# An antibody Fv on the helical face of a peroxiredoxin

The surface this antibody Fv covers on a Lactobacillales peroxiredoxin is mostly helical. Lysines and arginines lie beside a hydrophobic patch, and a neighbouring strand carries glutamates. Every structure and outcome here comes from computation, and none from measurement.

Target: MKLVLGENGVELVHPAGNWHLKQTIGYSPVEALVASVAACSIYVYKNILENSGIAFELVDATVNYERDADKKAQPVSEITINFEMKVAAADQKKASRALRLIAPNCPVIQTLDASVVVEETVSFVD

Starting design: VH: QITLKESGPTLVKPTQTLTLTCTFSGFSLSERKVGMSWIRQPPGKALEWLALIFSDDDVLNNPSLKSRLTVTKDTSKNQVVLTMTNMDPVDTATYYCARLYGGNHPDYWGQGTLVTVSS VL: DIQMTQSPSSLSTSVGDRVTITCRASQGSYPVFAWYQQKPGKAPKLLIYEVTKLQSGVASRFSGSGSGTDFTFTISSLQPEDVATYFCQQADIDTSTFGQGTKLEIK

HC and LC mark the binder's heavy and light chains, each numbered sequentially. Initially, LC I93 lies against target I48, K94, R97, A98 and L101. HC F54, D58 and L60 meet the basic stretch from target K93 to R100, while HC R32 and K33 pair with target E119 and E120. Each design is built on and compared with the best so far, called the reference.

## Light-chain loops and heavy-chain contacts

Design 1 carries LC Y30F + D94I, and the predicted effect is negative. In the reference, LC Y30 rests on target N47, I48 and N105, and LC D94 forms a salt bridge with target K94. The changes remove a hydroxyl and a negative charge. Losing the bridge is a plausible cost, but the variant cannot be placed reliably, and neither change is isolated.

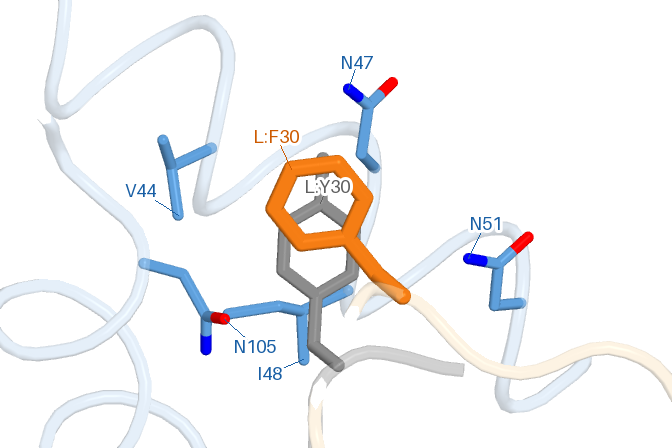
LC Y30F near target N47, I48 and N105, with the old side chain gray, the new one orange and target residues blue. Only one of the repeated predictions is pictured each time, with dashes for its possible hydrogen bonds; the text follows the consensus of the predictions, so the two can differ.

Design 2, HC K33D + LC I93Y, is predicted to diminish binding. HC K33 normally bonds to the backbone of target V118 and pairs with E120, which could repel an aspartate. Tyrosine may also be too bulky for the patch that LC I93 occupies. With no dependable structure, both explanations remain inferences.

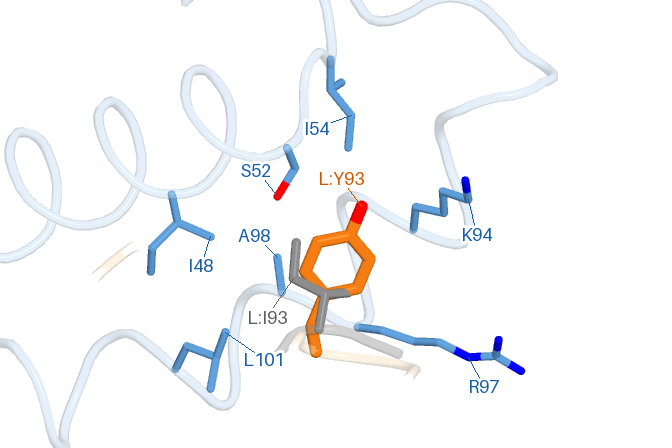
LC I93Y among target I48, K94, R97, A98 and L101.

Design 3 combines HC F54Y + LC Y30S and is predicted to be tolerated, ranking about level with the start, which remains the reference. Either ring at HC 54 lies against target R100, while the small LC serine only grazes target L101 and N105. HC D58 gains a salt bridge to target R100, and LC E50 loses its hydrogen bond to target Q110. Gains and losses may roughly cancel.

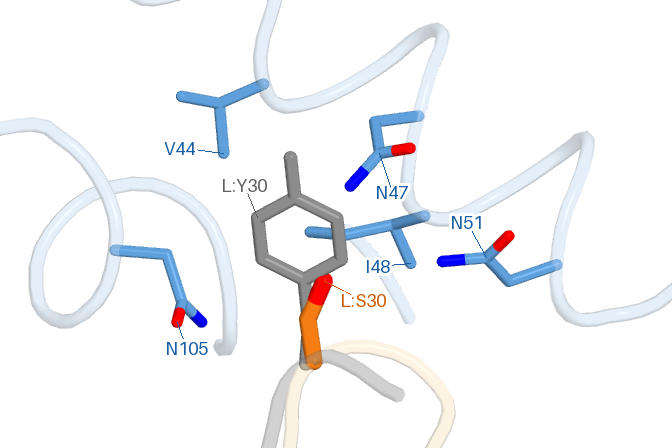
LC Y30S beside target N47, I48 and N105.

## CDR-H2 and CDR-L3 along the basic helix

Design 4, HC L60I + LC D92G, is computed to be favorable and becomes the reference. Local contacts do not explain why: isoleucine meets target R97 as leucine does, and LC 92 hardly reaches target L101 in either form. The links from HC D58 to target K93 and from LC E50 to target Q110 even disappear. Isoleucine's branching or glycine's backbone freedom might help the loops settle, but this pair cannot separate them.

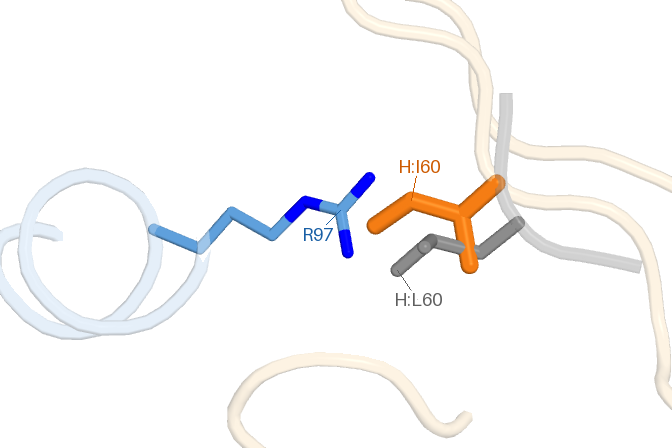
HC L60I next to target R97.

Design 5 introduces HC I60D + LC I93D, which is predicted to be severely damaging. No reliable binding arrangement emerges. Both isoleucines lean on target R97 in the reference, and LC I93 also covers the hydrophobic patch. Although the helix is basic, its lysine and arginine side chains have long nonpolar stems, which short, charged aspartates probably cover poorly.

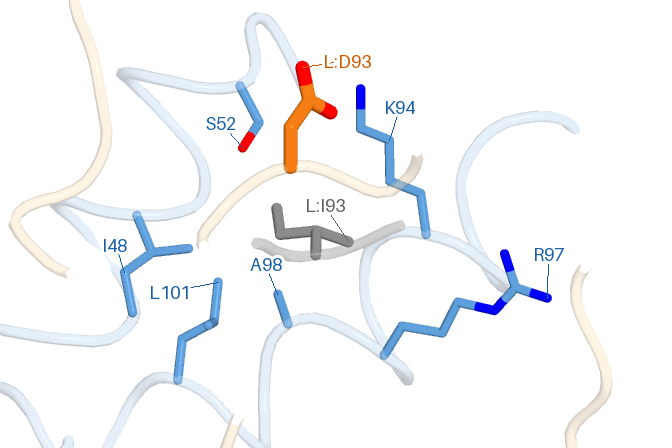
LC I93D with target I48, K94, R97, A98 and L101.

## CDR-H1 at the strand, CDR-L1 at the helices

For design 6, HC K33I + D58K, the predicted effect is negative. HC 33 trades its hydrogen bond to the target V118 backbone for packing against A103, P104 and Q110. HC 58 loses its salt bridge to target R97, and the lysine finds no stable partner, perhaps through charge repulsion. The whole binder shifts, and HC I60 no longer rests on target R97.

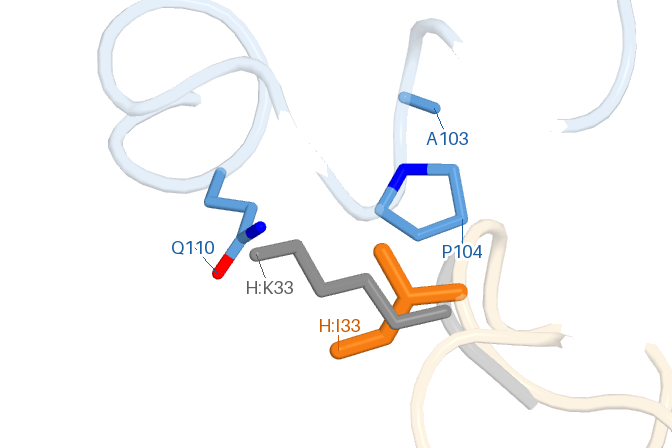
HC K33I near target A103, P104 and Q110, with the old binder superposed on the new pose.

Design 7 makes the single change HC K33R and is computed to be neutral, so lysine stays. Arginine gives up the hydrogen bond to target V118 and only brushes that residue and A103. This suggests that the bond is dispensable, at least when the positive charge remains.

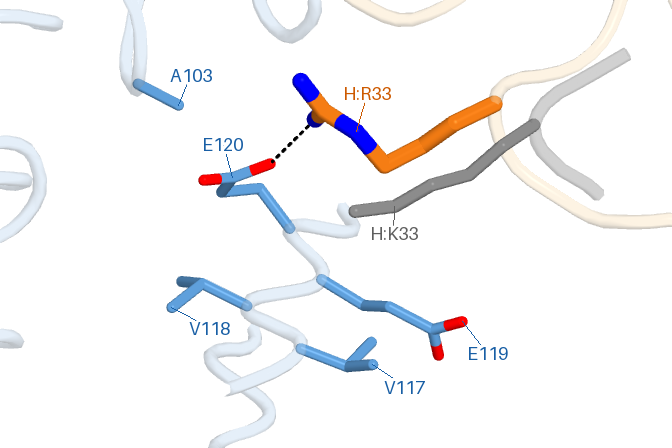
HC K33R beside target A103, V118 and E120.

Design 8, LC Y30S, is predicted to boost binding and is carried forward. Serine surrenders tyrosine's packing on target N47, I48 and N105 and its hydrogen bond to N47, keeping just a faint touch on N105. Elsewhere, HC N104 and the backbones of HC G103 and LC G92 gain hydrogen bonds to target R100. Removing the ring may let these loops close around the arginine. Design 3 includes the same serine without a net gain, so its value appears to depend on the accompanying residues.

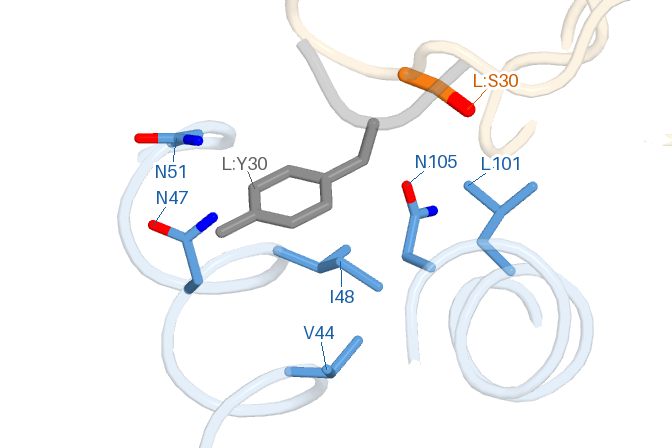
LC Y30S near target N47, I48, L101 and N105.

## Around target R97, R100 and P104

Design 9, HC D58Q, is computed to be unfavorable. Aspartate's salt bridge to target R97 gives way to packing and a hydrogen bond with K93, and HC N104 loses its bond to the target R100 backbone. A neutral amide seems a poor substitute for a charge on this basic surface.

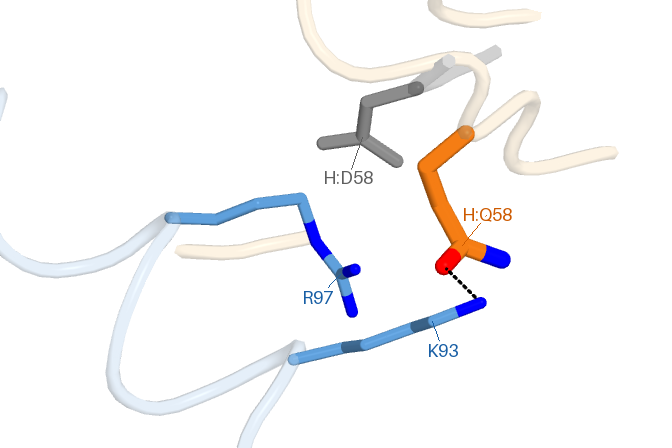
HC D58Q with target K93 and R97.

With LC E50R, design 10 is predicted to diminish binding. Arginine keeps glutamate's contact with target P104 and adds hydrogen bonds to the P104 backbone and Q110. However, HC G103 and N104 lose bonds to target R100, and LC V32 leaves target L101. The local gain apparently fails to repay these losses.

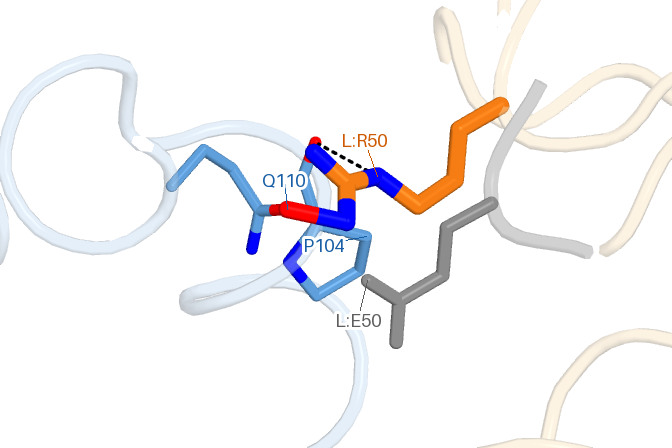
LC E50R beside target P104 and Q110.

Design 11 carries HC I60L, and the predicted effect is strongly negative. Isoleucine sits against target R97, whereas the leucine variant yields no trustworthy pose. This isolates a preference for isoleucine in the current reference. Since leucine reaches target R97 in the starting design, its fit probably depends on the other changes.

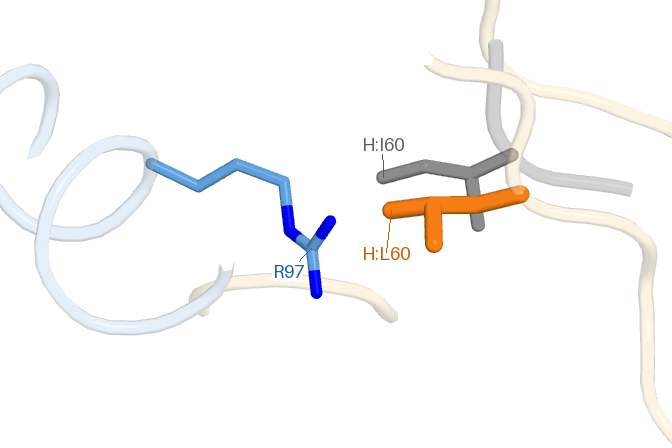
HC I60L next to target R97.

Design 12, HC D58E, is predicted to be highly damaging. The salt bridge to target R97 survives and others form, yet HC G103 and N104 lose their hydrogen bonds to target R100. Glutamate's extra methylene may displace the binder enough to break them, suggesting that length matters here as well as charge.

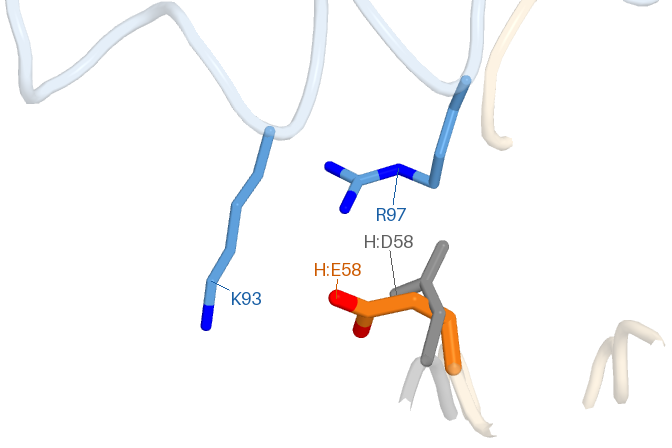
HC D58E near target K93 and R97.

Design 13 introduces LC G92K and is computed to be very unfavorable. Glycine's backbone hydrogen bond to target R100 disappears, and lysine offers only a glancing contact with L101. A side chain here may hinder the loop shape needed for that bond, which the original aspartate also lacks.

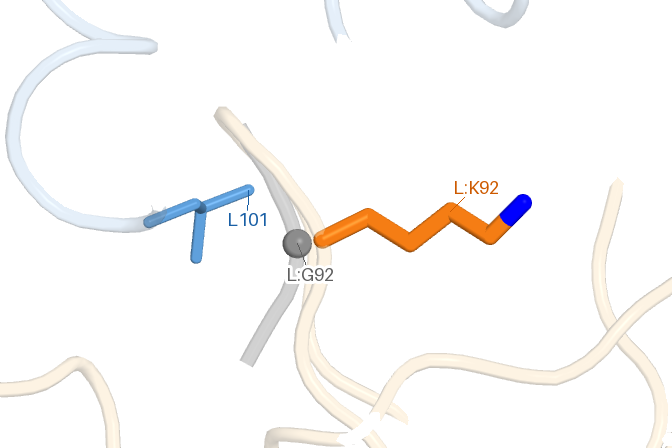
LC G92K beside target L101.

Design 14, HC F54L + LC P31N, is predicted to be strongly advantageous and becomes the reference. Leucine lies against target R100 just as phenylalanine does. LC 31 moves its marginal contact from target N105 to L101, while LC V32 loses its packing on target L101. These contacts do not account for so large a gain, and neither change can take the credit alone.

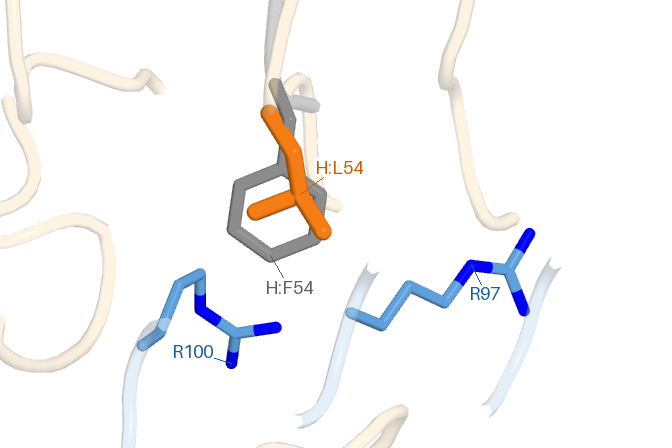
HC F54L with target R97 and R100.

## The whole interface

Design 14 ranks highest in the series, with predicted binding far better than that of the start. It carries HC F54L + L60I and LC Y30S + P31N + D92G.

Final design: VH: QITLKESGPTLVKPTQTLTLTCTFSGFSLSERKVGMSWIRQPPGKALEWLALILSDDDVINNPSLKSRLTVTKDTSKNQVVLTMTNMDPVDTATYYCARLYGGNHPDYWGQGTLVTVSS VL: DIQMTQSPSSLSTSVGDRVTITCRASQGSSNVFAWYQQKPGKAPKLLIYEVTKLQSGVASRFSGSGSGTDFTFTISSLQPEDVATYFCQQAGIDTSTFGQGTKLEIK

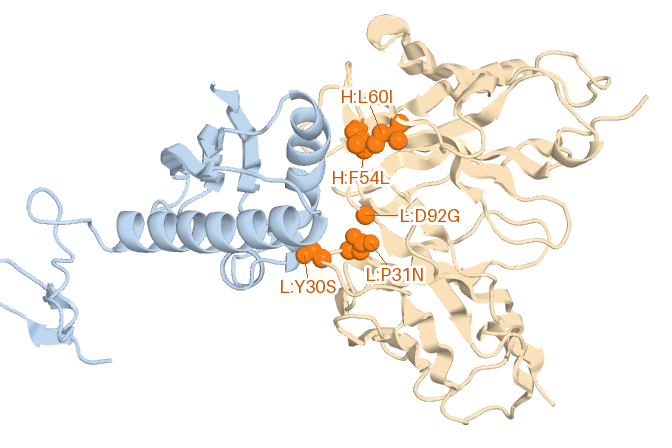
The final complex, with the target pale blue, the binder pale orange and side chains that differ from the start as orange spheres.

The predictions favor a binder that surrounds target R100 with hydrogen bonds, from HC N104 and the backbones of HC G103, LC G92 and LC I93. Glycine at LC 92 and a small serine at LC 30 appear to suit this arrangement. Leucine at HC 54 and asparagine at LC 31 are supported only as a pair.

Beside target R97, they favor a short acid at HC 58 and isoleucine at HC 60, with another isoleucine at LC 93 covering the hydrophobic patch. Basic residues at HC 32 and 33 complement the target's glutamates, and HC 33 accepts lysine or arginine.

They argue against lengthening or neutralizing HC D58, placing long basic side chains at LC 50 or 92, and replacing both packing isoleucines with aspartate. Added salt bridges are a poor guide here: several designs gain them while losing hydrogen bonds to target R100, and each is predicted to bind less well.